The target is a PRC-barrel domain-containing protein from Candidatus Bathyarchaeota.

Target sequence: MTIVEQLHNKKVITKDEIEVGSISGAVMDDQWRITHLHLALNNETTHKLKYIKPMMGHVNLCLPVHIIENKNEAIYLTKTLEEIKILPGCKTH

Starting minibinder: SDTYVTYLDLDNGTFYGDDGHTRYTVDEVIRRVEDLDDDDDEPDFELILVDGDDEFTLEMNKRGLLRFLRAYREALQ

Modelled complex:
């Protein structure tokens, strides 16, 4: 649980210093290594990237771990807002 | 696509499905997952950790979920 507790609800900030949402989940391999994080977009970013806001929940993007730097207060991306709009959506129920 | 979803209520350690009511023990969930005829390599399994209004989604393949469930069962004992 410790890694989940460290990541849960952490804010996500782009290279161009835009807060885009928070961490809502993770994709794990067979070795319980995290390969992607689920980014739940805030409403402003959902609109800016022209996604359709769902009635329930959030639009979720999959962040490969190689574009993130986890710091004390937030997760920082090595990509800009424009660069992340090509990221795939995560599976949600 | 067919994603297997189960929720774990962190307040009481019980599992539930889409109906939100029926609660399962970890042993019951392990049996249900073991009985699925899905490919072990596909990450079509979600375990959603629930703490009050907060949710955190773990997306895994069948082996990853079973490993989690079995480790969780050991921790309860």

All structures and binding effects described here are computed, not measured.

## Round 1

The binder receives T57H/E59L/R67W/F68L. Its T57 and E59 pair their backbones with target S24, A26 and M28, and both contact target H38. Its R67 hydrogen-bonds to the backbone of target D30 and, like F68, rests against target W32.

Predicted binding strength seems far lower than for the starting design, which remains the incumbent. The variant finds no reliable pose. Disturbing the paired strand and the helix together may be too much, but no single edit can be blamed.

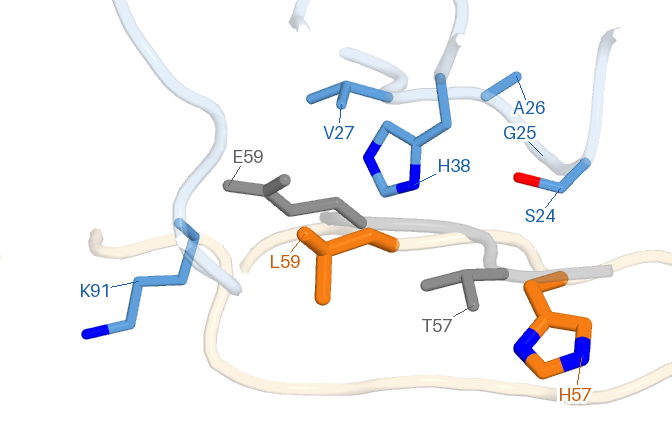
E59L and T57H near target S24, A26 and H38, with old side chains gray, new ones orange and target residues blue. These views use one predicted model apiece and draw its polar contacts as dashes; the text counts only contacts that most of the models share.

## Round 2

In D54E/E55Q/F56W/R63I, the binder's D54 and E55 start with only glancing contacts. F56 lies against target V4, H8 and I23 through A26, and R63 forms a salt bridge with target D30.

The model reports greatly impaired binding. E54 gains hydrogen bonds to target H8 and N9, while W56 reaches target L7 but leaves A26. I63 still touches target D30 but cannot pair with its charge. The lost bridge and the bulkier ring plausibly outweigh the gains.

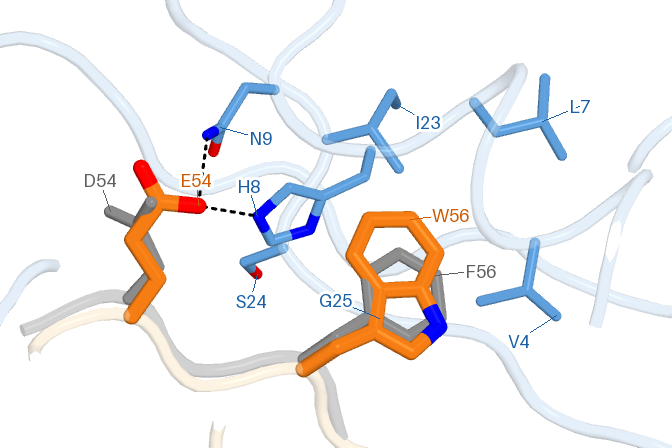
F56W and D54E with target V4, L7, H8 and N9.

## Round 3

Next comes E46I/E55R/L58K/E59P. The binder's E46, E55 and L58 only brush the target, whereas E59 pairs its backbone with target A26 and M28.

As far as predicted binding goes, the set is strongly detrimental. No dependable pose emerges. Proline lacks the amide hydrogen that strand pairing uses, making P59 a reasonable suspect.

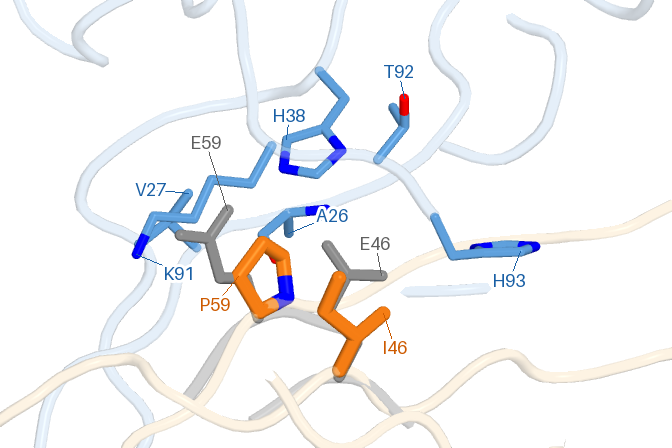
E59P and E46I, laid onto the earlier pose, near target A26, V27 and H93.

## Round 4

G13K/D51E changes two binder strand residues, neither in steady contact with the target.

Predicted affinity is about the same as the incumbent's, and the edits are not kept. The new side chains also stay clear of the target, which probably explains the indifference.

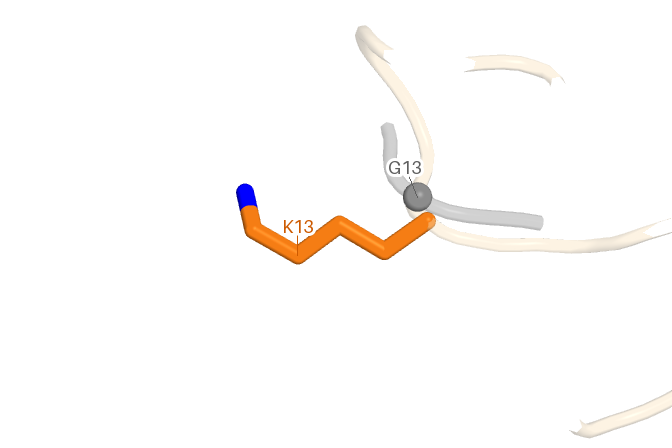
G13K, with no target residue close enough to be drawn.

## Round 5

Before Y7H/P43A/L49V/R63D, the binder's Y7 and P43 graze target H93 and K91, respectively. L49 packs against target M1 and V4, and R63 bridges to target D30.

With these edits, binding is expected to weaken. None of the new residues holds a contact. Binder Y72 picks up target M1, but D44 loses target K91 and I48 loses target H93. Valine may be too short, and D63 would place an acid near the target's acidic D30.

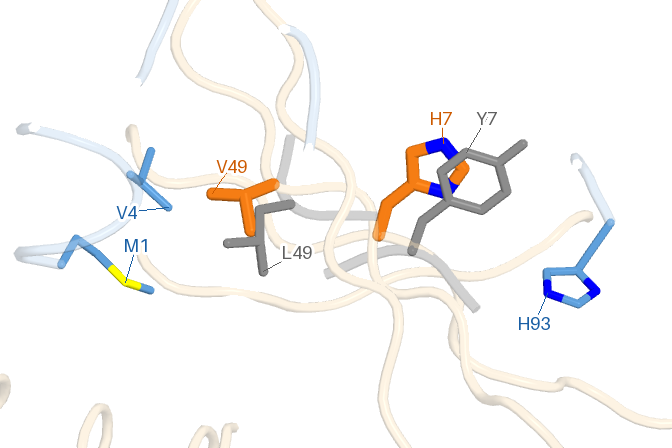
L49V and Y7H with target M1, V4 and H93.

## Round 6

D44E/E55L/F56L/G64I alters the binder's D44 salt bridge to target K91, the lightly engaged E55, and F56 on the patch around target V4. It also replaces G64, whose backbone hydrogen-bonds to target W32.

Computed binding strength seems far below the incumbent's. The pose becomes uncertain, leaving the cause open. One possibility is that a branched side chain at 64 crowds a close approach that glycine allows.

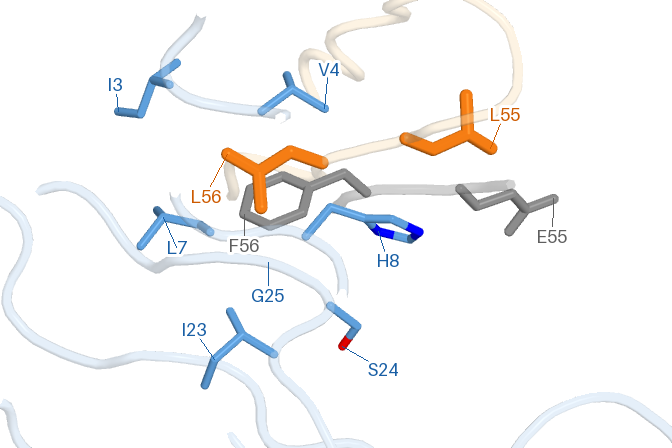
F56L and E55L near target V4, L7 and H8.

## Round 7

D51E/F68M edits the binder's D51, which has no steady partner, and F68, which leans on target W32.

The model reports improved binding, and the variant becomes the incumbent. E51 makes no steady contact, and M68 keeps target W32. Since D51E was part of a neutral pair in round 4, flexible methionine may fit the indole better, although the contacts show no difference.

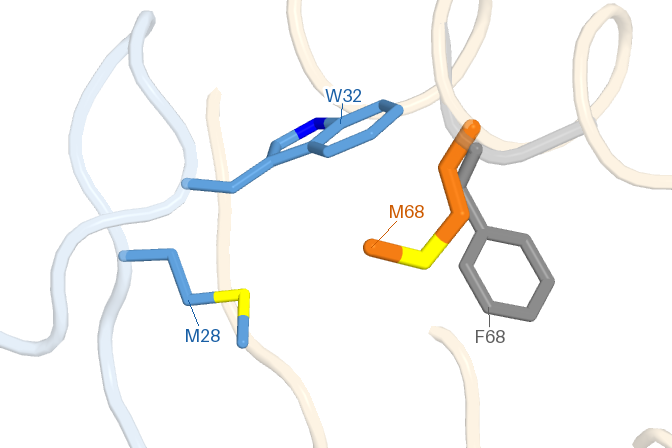
F68M beside target M28 and W32.

## Round 8

E42D/P43A/D44E/F56P combines three binder loop positions, none steadily touching the target in this incumbent, with F56, which covers target V4, L7, H8 and I23 through A26.

For predicted binding, the combination is highly detrimental. The binder has no convincing placement. Proline probably both strips away the hydrophobic cover and distorts the pairing strand.

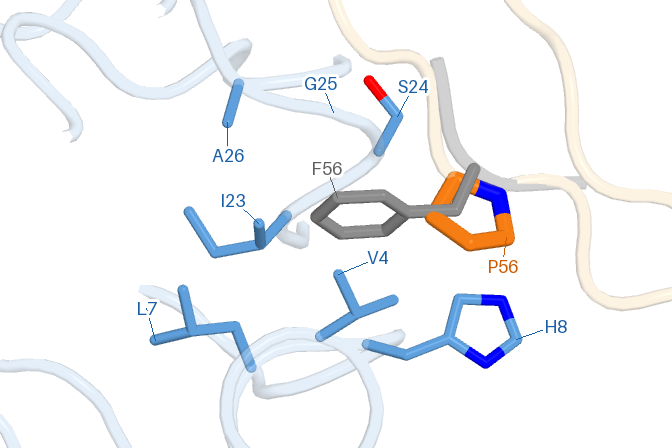
F56P, laid onto the earlier pose, near target V4, L7 and G25.

## Round 9

In S1R/L58I/E59W/M68Y, the binder's S1 starts without a partner, L58 touches target M28, and M68 touches target W32. E59 pairs with the target strand and hydrogen-bonds to target H38.

Predicted affinity is much diminished versus the incumbent. I58 and Y68 keep their partners. W59 retains the backbone pairing and lies against target V27, H38 and H93, but the H38 hydrogen bond goes, as does binder T57's packing there. The indole may be too large, though the contacts give no clear explanation.

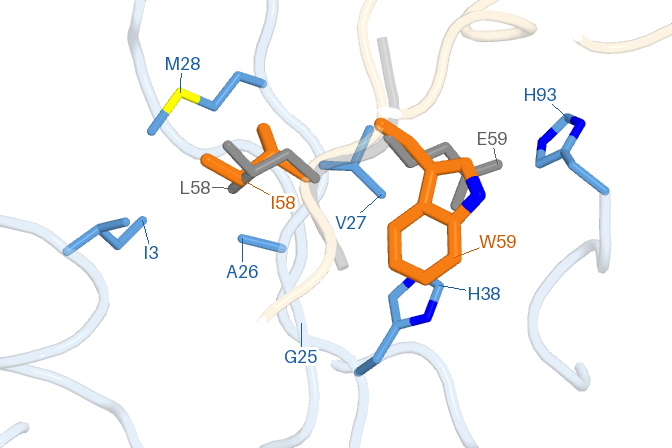
E59W and L58I with target V27, M28, H38 and H93.

## Round 10

Y4F/D54K/F56L/M68R involves the binder's unengaged Y4, D54 against target H8, F56 on the patch around target V4, and M68 on target W32.

With these edits, binding is expected to improve, and the variant takes over as incumbent. L56 settles against target I3, V4, L7 and G25, while K54 and R68 keep their predecessors' partners. Binder E51 now engages target T2 and V4, although G64 and R67 release target W32 and T57 stops packing on H38. Leucine may nestle better against the target helix, but F56L was also in round 6's much weaker variant, so context matters.

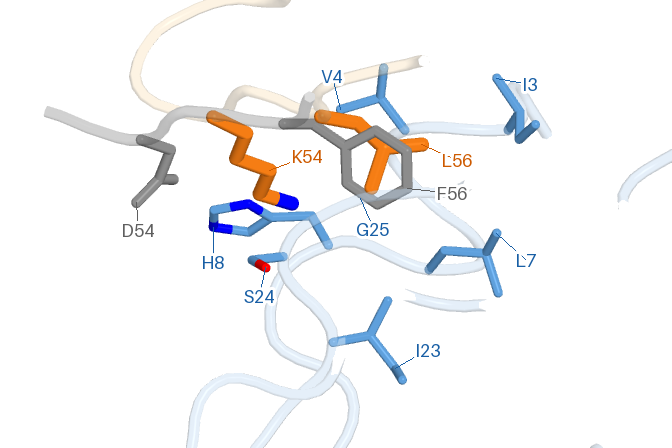
F56L and D54K with target I3, V4, L7 and H8.

## Round 11

The edits are T3I/D44N/E59A/E74A. The binder's T3 grazes target K91, D44 forms a salt bridge with that lysine, and E74 has no partner. E59 hydrogen-bonds to target H38 alongside its backbone pairing.

Predicted binding strength seems higher, making this the new incumbent. Binder I3 packs along target K91, T92 and H93, and N44 hydrogen-bonds to K91. Binder V5 and E46 also engage this tail. A59 gives up target H38 but keeps the pairing. A fuller grip on the tail likely contributes, though no edit is isolated.

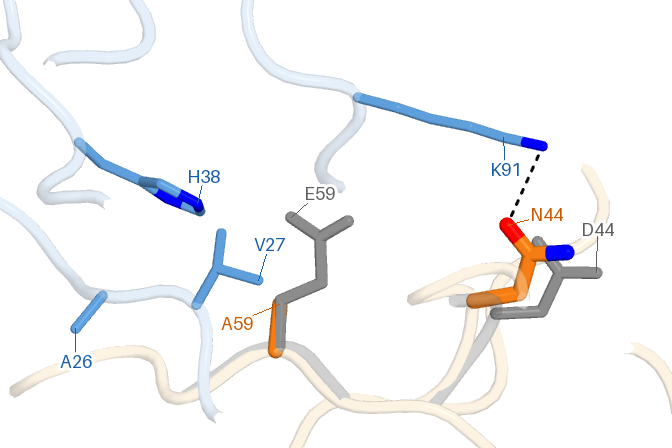
E59A and D44N with target A26, V27, H38 and K91.

## Round 12

K54E/L56F/L58M/R67K changes the binder's K54 on target H8, L56 against the target helix, L58 on target M28 and W32, and R67, which bonds to the backbone of target D30.

The model reports severely impaired binding. The pose shifts: F56 leaves target I3 and L7, K67 scarcely reaches target D30, and binder E46 lets go of the tail. Phenylalanine may no longer suit the arrangement adopted around leucine.

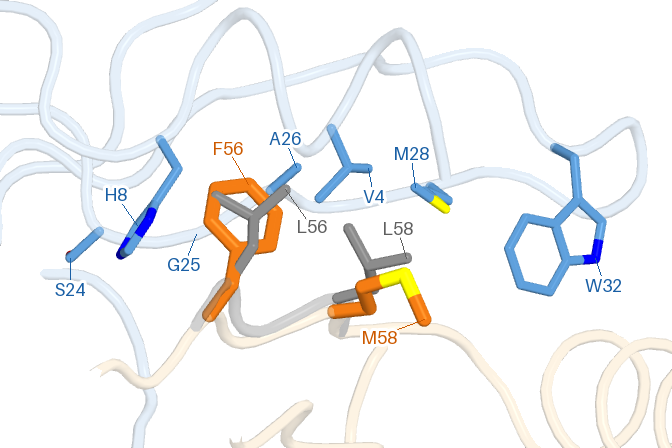
L56F and L58M with target V4, H8, M28 and W32.

## Round 13

Before I48F/L58F/A59H/R63K, the binder's I48 skims target H93 and L58 rests on target M28 and W32. A59 pairs with the target strand, and R63 bridges to target D30.

In predicted binding terms, these edits are very detrimental. The binder moves, F58 trades target W32 for A26 and I34, and H59 loses the backbone pairing. F48 and K63 hold no contact. Adjacent rings at 58 and 59 may pry the strands apart.

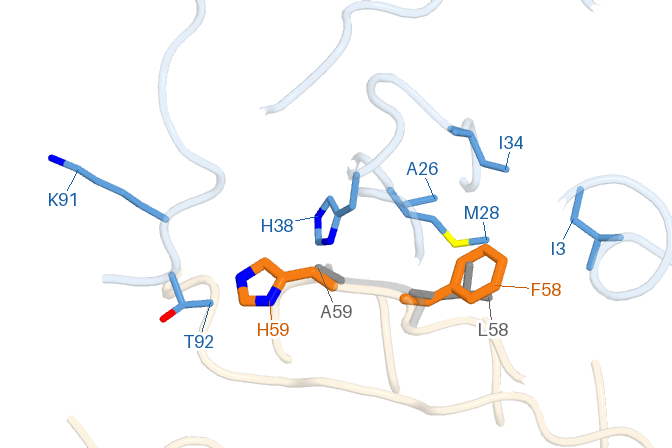
L58F and A59H with target A26, M28, I34 and H38.

## Round 14

I48G/E55D/L56I/N61H replaces the binder's marginal I48, E55 with its backbone bond to target H8, L56 against the target helix, and N61, which hydrogen-bonds to target D30.

Modelled affinity is sharply diminished. No trustworthy pose remains to interpret. Glycine could loosen the binder's sheet, and isoleucine's earlier branching may fit poorly where leucine sat.

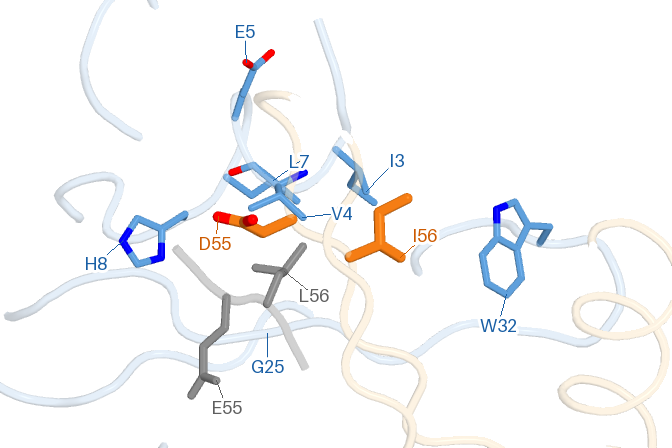
L56I and E55D, laid onto the earlier pose, near target V4, L7 and H8.

## Round 15

In I3V/E55L/R67L/R68Y, the binder's I3 starts on the target's tail and R68 on target W32. E55 bonds through its backbone to target H8, and R67 to the backbone of target D30.

With this set, binding is predicted to weaken. L55 and Y68 preserve their contacts, but L67 merely touches target Q31. V3 loses the tail, as does binder V5, and E46's hydrogen bonds there vanish. Valine's shorter reach and leucine's inability to donate a side-chain hydrogen bond are plausible causes.

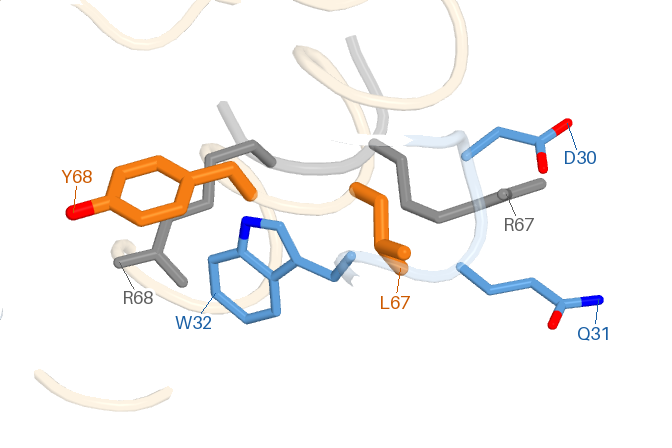
R67L and R68Y beside target D30, Q31 and W32.

## Round 16

R23V/E46H/A59S/R68M edits the binder's unengaged R23, E46 bonded to target T92 and H93, the strand-pairing A59, and R68 on target W32.

Predicted binding strength seems level with the incumbent, which stays. H46 largely withdraws, while S59 keeps the pairing and adds a hydrogen bond to target H38. M68 holds target W32, which binder G64 and R67 regain as L58 and M60 release it. Gains and losses may cancel.

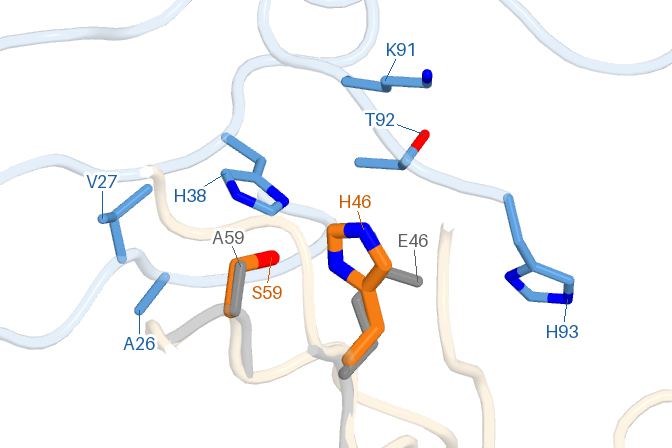
A59S and E46H with target A26, H38, T92 and H93.

## What the target wants

The best design is that of round 11, which builds on rounds 7 and 10 and is predicted to bind far better than the start.

Final sequence: SDIFVTYLDLDNGTFYGDDGHTRYTVDEVIRRVEDLDDDDDEPNFELILVEGDKELTLAMNKRGLLRRLRAYRAALQ

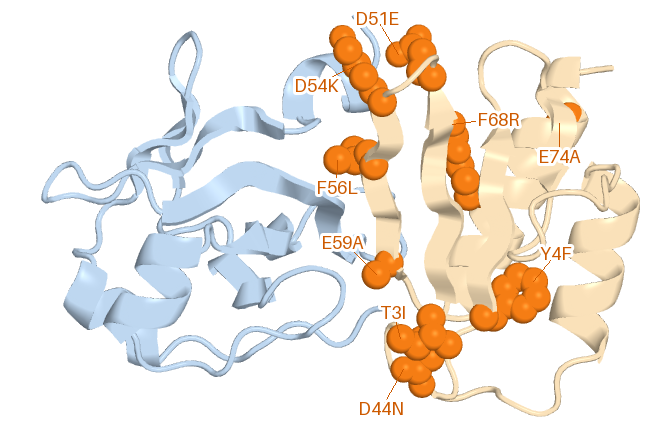
The final complex, with the target pale blue, the binder pale orange and side chains that differ from the start as orange spheres.

The predictions favor a binder strand whose positions 57 and 59 pair with the backbone of target S24, A26 and M28. Alanine or serine suits 59, and glutamate is tolerated. On this strand they favor aliphatic side chains: L56 against the target's I3, V4 and L7, and L58 and M60 against its M28 and W32. Binder L49 and E51 add cover on target V4.

Around target D30, they favor hydrogen-bond donors, namely binder N61, R63 and R67, with flexible arginine or methionine at 68 beside target W32. Along the target's K91 to H93 tail, they favor hydrophobic binder residues at 3 and 5 with polar support from N44 and E46, although E46 appears replaceable when other contacts compensate.

The predictions argue against proline in the pairing strand, rings at 57 to 59, tryptophan at 56, shortening I3 or L49, and replacing R63 or R67, even with lysine. Each was tried only alongside other edits, so these cautions remain inferences.